# Editing a nanobody against a Micromonosporaceae cellulose binding domain-containing protein

Target sequence: MVDQWAGLSPAAGCTASYRVPGQWQGGFQGEVTVRDSGTAPVSGWSVRFAFADGQRISQPWNARLTQSGAEVTAGSTGWNGALTPGARAAFGFLASTSGGTTTGPVSCTAT

Starting nanobody binder, numbered sequentially rather than by an antibody scheme: QVQLQESGGGLVQAGGSLRLSCAASGSISSIILEGWYRQAPGKQRELVAVIFDGNTHYADSVKGRFTISRDNAKNTVYLQMDSLRPEDTAVYYCNALVEYYNAEYYWGQGTQVTVSS

Co-folded model of the target and the binder:
Amino acid sequence: MVDQWAGLSPAAGCTASYRVPGQWQGGFQGEVTVRDSGTAPVSGWSVRFAFADGQRISQPWNARLTQSGAEVTAGSTGWNGALTPGARAAFGFLASTSGGTTTGPVSCTAT
Amino acid sequence: QVQLQESGGGLVQAGGSLRLSCAASGSISSIILEGWYRQAPGKQRELVAVIFDGNTHYADSVKGRFTISRDNAKNTVYLQMDSLRPEDTAVYYCNALVEYYNAEYYWGQGTQVTVSS
Repeated sequence: MVDQWAGLSPAAGCTASYRVPGQWQGGFQGEVTVRDSGTAPVSGWSVRFAFADGQRISQPWNARLTQSGAEVTAGSTGWNGALTPGARAAFGFLASTSGGTTTGPVSCTAT
Repeated sequence: QVQLQESGGGLVQAGGSLRLSCAASGSISSIILEGWYRQAPGKQRELVAVIFDGNTHYADSVKGRFTISRDNAKNTVYLQMDSLRPEDTAVYYCNALVEYYNAEYYWGQGTQVTVSS
């Protein structure tokens, strides 16, 4: 009764943001920051996004990362999946590109 | 734990050359990627060069003038900087990605390069 009306139940959630710390002819370094955006701890996270310009990841780190065509899925490791509200983790990669370095929307699913 | 020590910075005239060194010590067997970055006053830090598994890559602004290389016996990464320009003036940082159970970046404290016109 009271805690249902006084506020929300703790909710797990995460957000992810993408940036390009470095770039060279034909390639770049990408970085994704994951944040626990909810009010409850998460035990793991999974990030998904798509490349639009033929990018191919050659060297990932800090994530269990797969790429199928343009689609990238990156899951937490055994070391960086547990986050408290507001805490962050990051993973990165080197990639080739024939064009830009941008992605489509970057989504995060907490577990 | 890895420690990185840069050396070789200084003042040089435009058109001149410098060689930066980055000596790695500590638990160095787990280094998987190394690089050089630079930061000029009032600007964001930017990539200069990276090396991993023998492959090298350079920012467009330095390609053809700078060369990254590694001496595995000395655990030292070099940045040879030729044909220096005033816009190359910055603090240069070496960086290493080290993987034990999780990959973490380690940074040196930086070495100043000043190129006079």

Nothing here was measured; every structure and effect was predicted.

## Leucine 33 to phenylalanine, asparagine 102 to arginine

With these edits, binding was expected to increase greatly over the starting design. In CDR1, Leu33 had packed against target Leu94; the larger Phe33 also reached target Gln29 and Trp61, plausibly covering those strands more fully. In CDR3, Arg102 lay against target Trp79, as asparagine had. Binder Ile32 gained contact with target Gln59, while binder His57 lost its hydrogen bond to target Trp24. Neither edit was isolated, and both entered the running best.

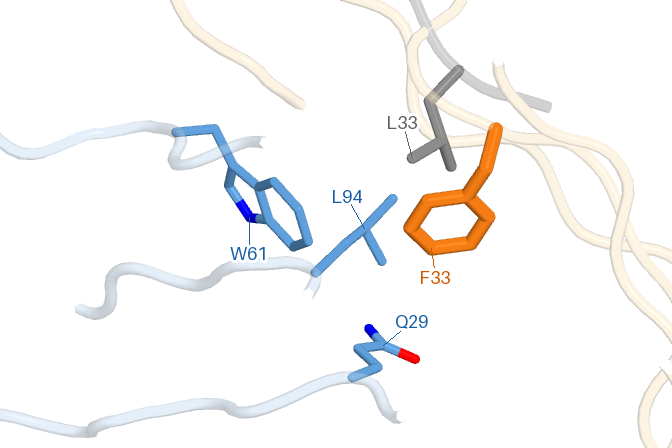
Leucine 33 to phenylalanine beside target Gln29, Trp61 and Leu94, with the old side chain gray, the new orange and the target blue. These views use one predicted model apiece and draw its polar contacts as dashes; the text follows the consensus of the predictions, so the two can differ.

## Glycine 54 to aspartate, histidine 57 to phenylalanine, arginine 102 to asparagine

This variant was predicted to be a far weaker binder than the running best. In CDR2, Gly54 had made no steady contact and His57 had rested against target Trp24; Arg102 had met target Trp79. No reliable binding arrangement emerged, leaving the cause unclear.

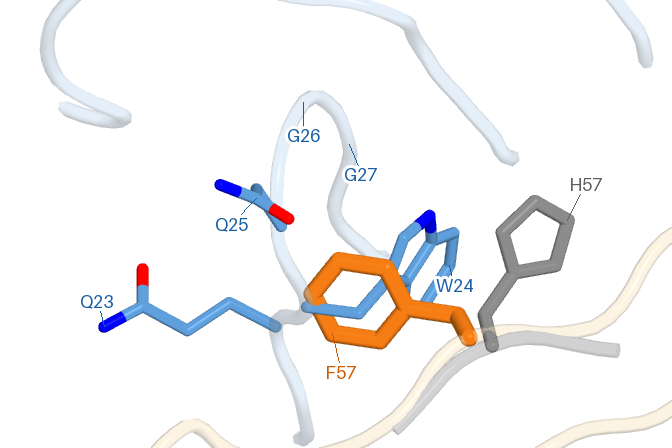
Histidine 57 to phenylalanine, overlaid on the earlier pose near target Gln23, Trp24 and Gln25.

## Isoleucine 32 to methionine, alanine 59 to glutamate, leucine 97 to isoleucine

Modelled binding deteriorated sharply. Binder Ile32 and Leu97 (CDR3) had both packed against target Trp61, while Ala59 (CDR2) had grazed target Gln23. Reshaping two hydrophobic side chains around one ring may have spoiled the fit, but the variant could not be placed confidently.

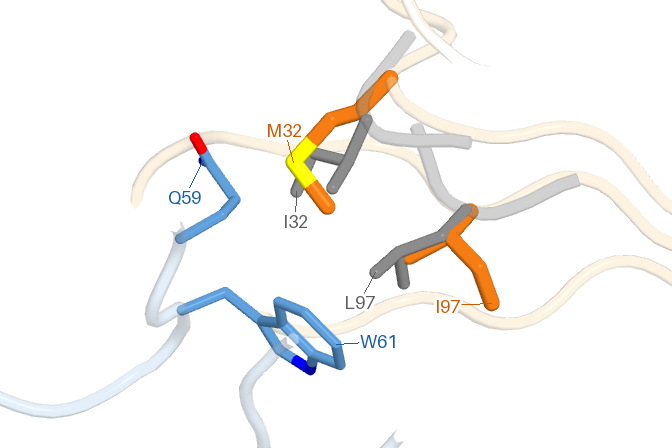
Isoleucine 32 to methionine and leucine 97 to isoleucine, overlaid on the earlier pose by target Gln59 and Trp61.

## Tyrosine 58 to leucine, alanine 59 to valine

These CDR2 edits gave a predicted regression from the running best. Leu58 still brushed target Trp24 but no longer Gln25, and Val59 stayed marginal at target Gln23. Binder His57 regained its hydrogen bond, but Phe33 lost contact with target Gln29, suggesting that peripheral edits could disturb central packing.

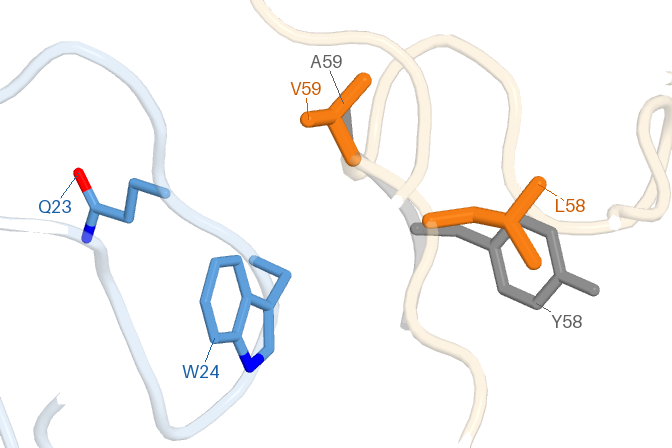
Tyrosine 58 to leucine and alanine 59 to valine near target Gln23 and Trp24.

## Phenylalanine 52 to valine, alanine 103 to threonine

Binding was expected to decrease steeply. In CDR2, Phe52 had spanned target Trp24 and Leu94; the smaller valine reached only Leu94. In CDR3, Thr103 kept alanine's packing on target Trp61 and backbone hydrogen bond to Asn62. Binder Tyr105 gained contact with that tryptophan as Ile32 lost it, so either edit may have shifted the fit.

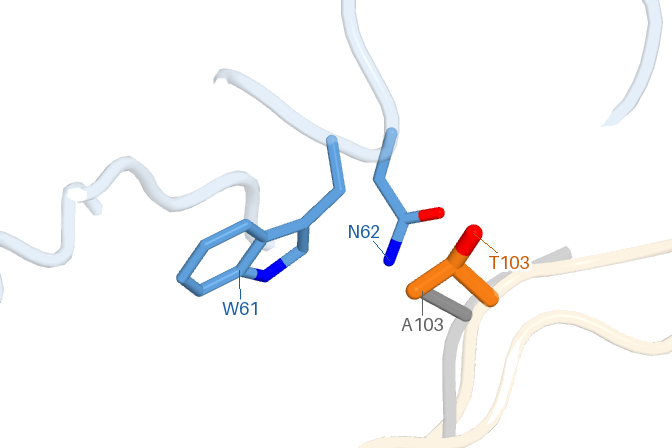
Alanine 103 to threonine beside target Trp61 and Asn62.

## Leucine 97 to tyrosine, alanine 103 to threonine

This variant was a much weaker binder in the prediction. Both original side chains had lain against target Trp61, and enlarging them together may have crowded it, although there was no dependable pose to confirm this.

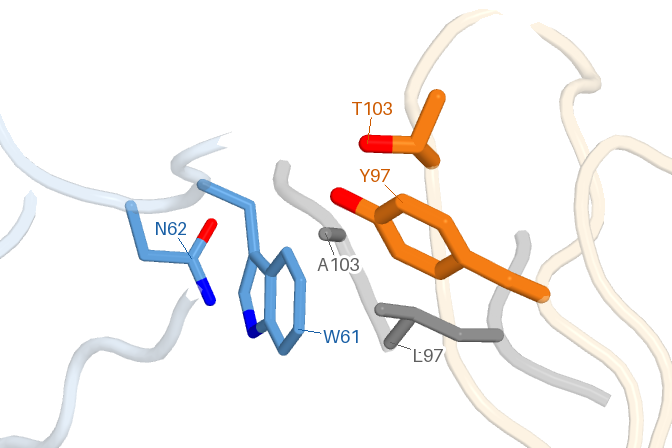
Leucine 97 to tyrosine and alanine 103 to threonine, overlaid on the earlier pose by target Trp61 and Asn62.

## Phenylalanine 52 to isoleucine, tyrosine 101 to phenylalanine

Computed binding held roughly steady. Ile52 preserved packing on target Trp24 and Leu94, suggesting that an aromatic ring was not essential there. In CDR3, Phe101 only skimmed target Trp79, where tyrosine had packed. The running best was unchanged.

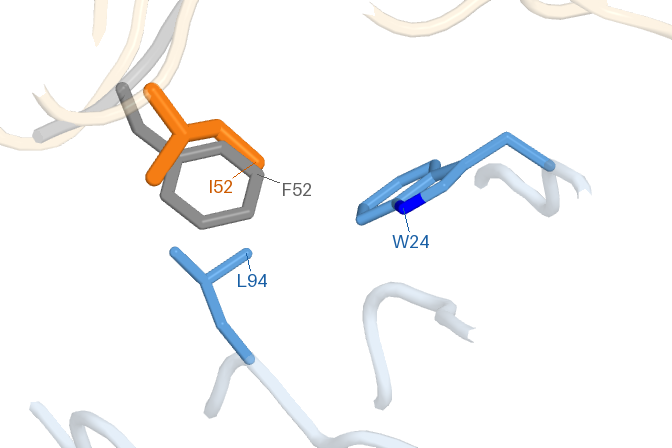
Phenylalanine 52 to isoleucine with target Trp24 and Leu94.

## Phenylalanine 52 to valine, tyrosine 58 to aspartate, tyrosine 101 to leucine

The prediction was a step back from the running best. This time Val52 reached both target Trp24 and Leu94, and Asp58 remained peripheral. Leu101 lost tyrosine's contact with target Trp79, a possible cause, since leucine offers an indole ring no flat face.

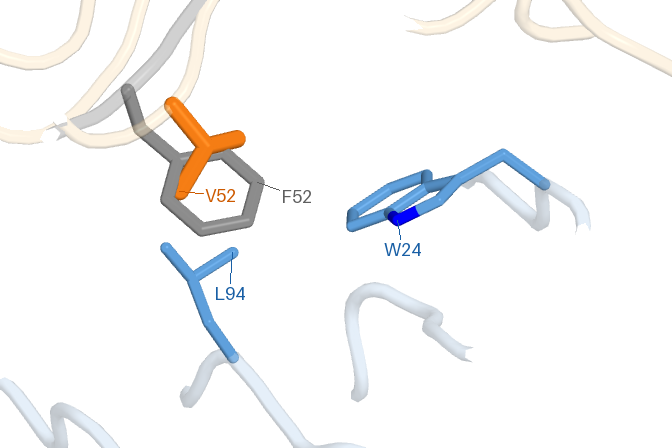
Phenylalanine 52 to valine with target Trp24 and Leu94.

## Histidine 57 to phenylalanine, arginine 102 to asparagine

Expected binding fell far below the running best. No trustworthy pose was found even with binder Gly54 intact, so the earlier drop had not required Asp54. Either His57 against target Trp24 or Arg102 against target Trp79, or both, apparently mattered. Arginine's flat, charged tip generally suits tryptophan rings.

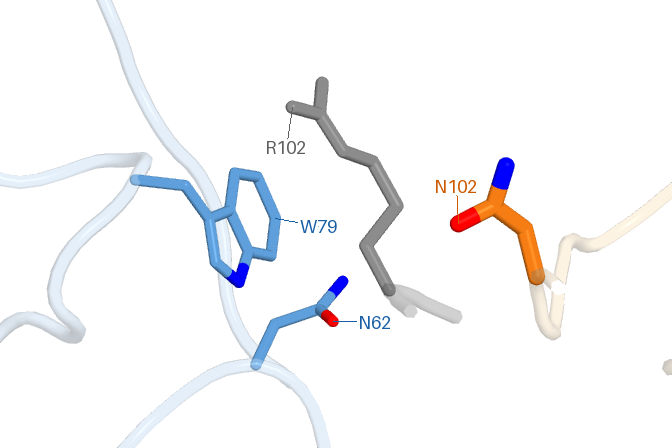
Arginine 102 to asparagine, overlaid on the earlier pose near target Asn62 and Trp79.

## Phenylalanine 52 to methionine, tyrosine 101 to aspartate

This variant was modelled as a far weaker binder. Met52 kept target Leu94 but lost Trp24, and the short, charged Asp101 hardly reached target Trp79. Binder Ile32 and Phe33 also lost target Trp61 and Gln29, respectively, suggesting widespread loosening.

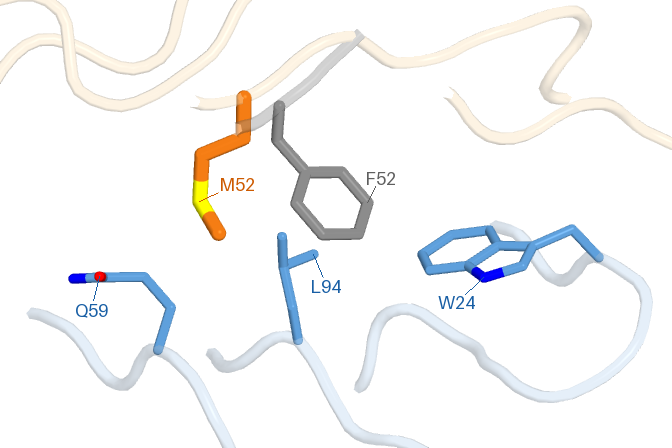
Phenylalanine 52 to methionine near target Trp24, Gln59 and Leu94.

## Isoleucine 32 to tyrosine, phenylalanine 52 to methionine

Predicted binding worsened greatly. Ile32 had fitted against target Gln59 and Trp61, and Phe52 against target Trp24 and Leu94. A bulky ring and a flexible chain may have suited these spots poorly, but the new contacts could not be established.

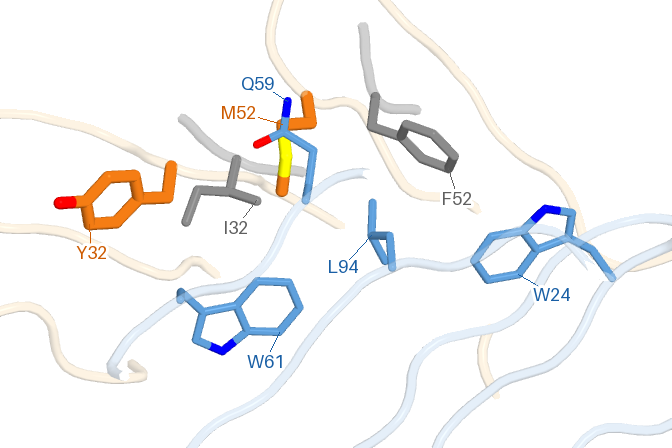
Isoleucine 32 to tyrosine and phenylalanine 52 to methionine with target Trp24, Gln59, Trp61 and Leu94.

## Isoleucine 32 to valine, phenylalanine 52 to glycine

The computed result was a large regression. Shortening Ile32 and removing the Phe52 side chain probably left too little hydrophobic surface for target Trp61, Trp24 and Leu94, though the pose was too uncertain to tell.

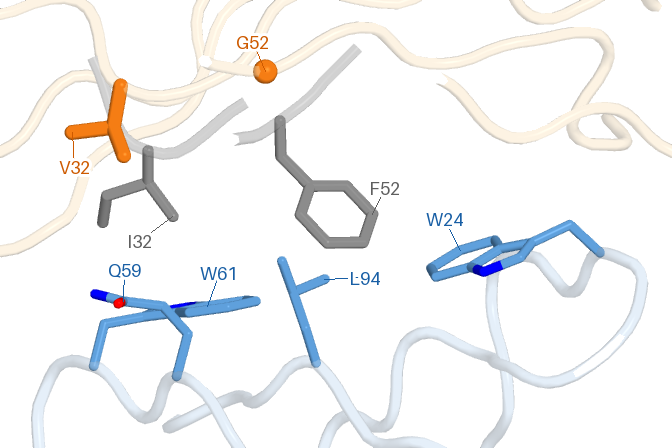
Isoleucine 32 to valine and phenylalanine 52 to glycine, overlaid on the earlier pose by target Trp24, Gln59, Trp61 and Leu94.

## Tyrosine 58 to aspartate, glutamate 99 to glutamine

Binding was expected to increase relative to the running best. In CDR3, neutral Gln99 lightly touched target Trp61, where glutamate had made no steady contact, and binder Tyr105 gained packing and a hydrogen bond there. Asp58 only grazed target Trp24, and framework Lys63 lost its hydrogen bond to target Gln25. Closer engagement of Trp61 may have outweighed that loss. Both edits were carried forward.

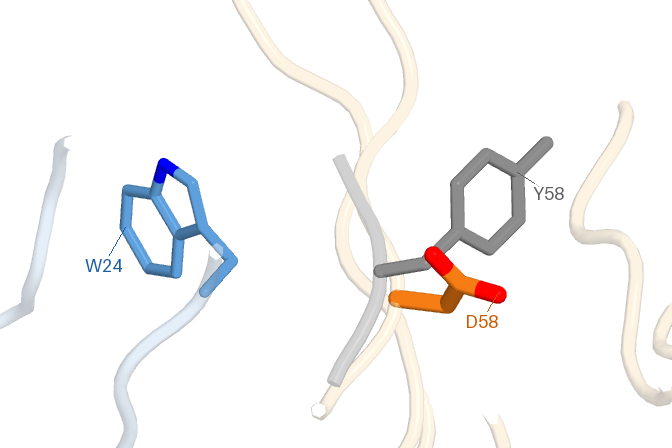
Tyrosine 58 to aspartate near target Trp24.

## Asparagine 55 to lysine, aspartate 58 to tyrosine

Predicted binding was about the same as for the running best. CDR2 position 55 made no steady contact either way. Tyr58 again brushed target Gln25, and binder Lys63 recovered its hydrogen bond. This hinted that Gln99 had driven the previous gain, although Lys55 clouded the comparison. Neither edit was kept.

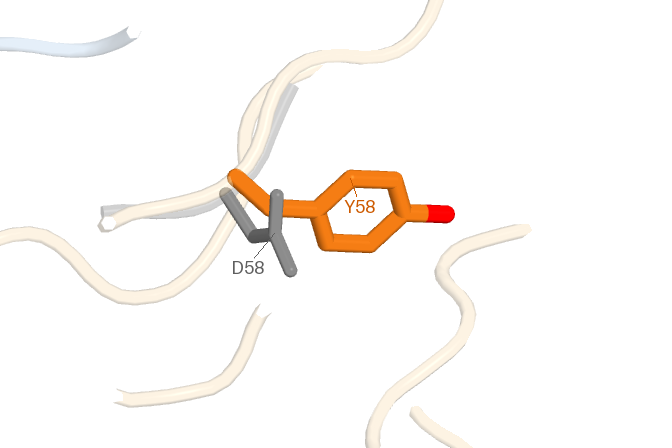
Aspartate 58 to tyrosine, with no target residue close enough to draw.

## Asparagine 55 to lysine, valine 98 to isoleucine, tyrosine 105 to lysine

Modelled binding improved over the running best. In CDR3, Tyr105 had hydrogen-bonded to target Gln29 and Trp61 and packed on the latter. Lys105 instead formed a salt bridge with target Glu31, despite the like charge of target Arg19 nearby. Positions 55 and 98 made no steady contact before or after, making the bridge the likeliest explanation. All three edits were carried forward.

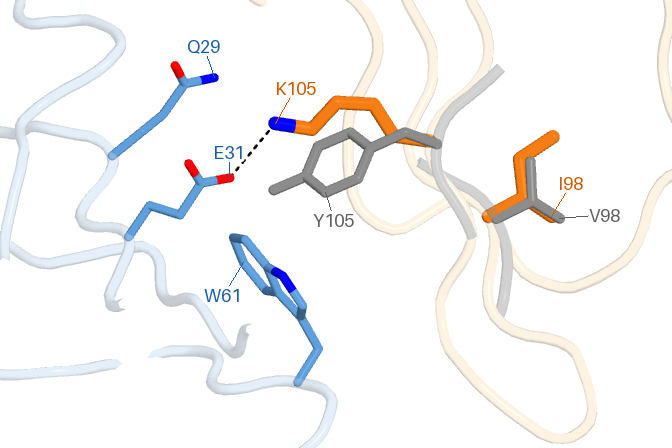
Tyrosine 105 to lysine and valine 98 to isoleucine with target Gln29, Glu31 and Trp61.

## Phenylalanine 52 to tyrosine, lysine 105 to serine

This variant was a predicted regression. Tyr52 preserved packing on target Trp24 and Leu94, whereas the short, neutral Ser105 lost the bridge to target Glu31. That loss seemed the likelier cause, though the added hydroxyl at position 52 could have contributed.

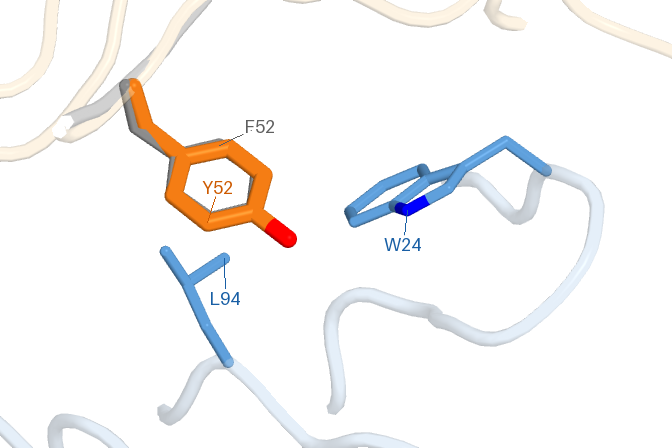
Phenylalanine 52 to tyrosine with target Trp24 and Leu94.

## Aspartate 58 to glutamate, lysine 105 to arginine

Binding was expected to decrease relative to the running best. Glu58 remained marginal at target Trp24, and binder Lys63 regained its bond to target Gln25. Arg105 kept the positive charge but made no steady contact, suggesting that pairing with target Glu31 also depended on lysine's shape.

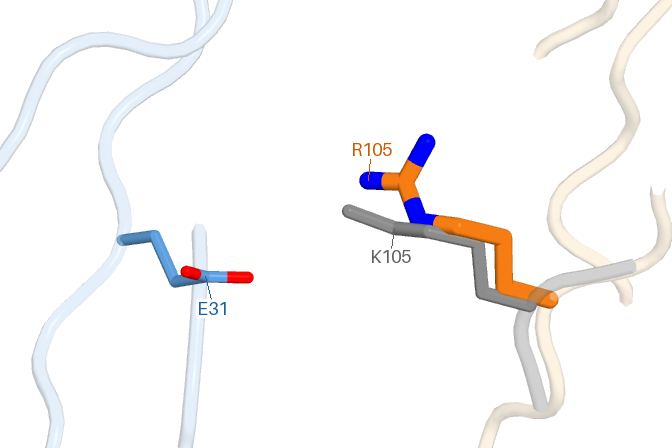
Lysine 105 to arginine near target Glu31.

## The overall best design

The best design carried Phe33, Lys55, Asp58, Ile98, Gln99, Arg102 and Lys105. It was predicted to bind far better than the start, with a confidently modelled interface.

Final sequence: QVQLQESGGGLVQAGGSLRLSCAASGSISSIIFEGWYRQAPGKQRELVAVIFDGKTHDADSVKGRFTISRDNAKNTVYLQMDSLRPEDTAVYYCNALIQYYRAEKYWGQGTQVTVSS

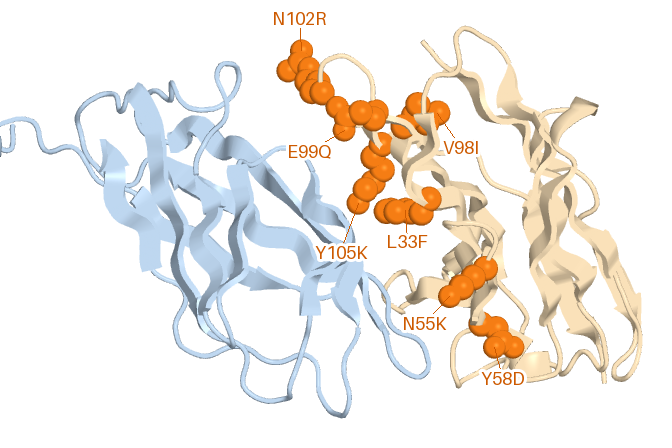
The final complex, with the target pale blue, the binder pale orange and side chains differing from the start as orange spheres.

## What this target wants from a binder

The predictions favored covering three target tryptophans. Trp61 took close hydrophobic packing from binder Ile32, Phe33, Leu97 and a small Ala103, whose backbone bonded to target Asn62. Trp24 took binder Leu47, Val50, His57 and Phe52, with the last also reaching target Leu94; isoleucine appeared tolerable at 52. Trp79 took binder Tyr101 and Arg102, both offering flat groups. Among polar contacts, the favored design paired binder Tyr37 with target Gln29 and Lys105 with target Glu31.

The predictions disfavored variants that reshaped binder positions 32, 97 or 103, put glycine, valine or methionine at 52, removed the ring at 101, replaced His57 and Arg102 together, or exchanged Lys105 for serine or arginine. Hydrogen bonds from binder His57 and Lys63 appeared dispensable. Because edits always came in groups, these single-position preferences remained inferences.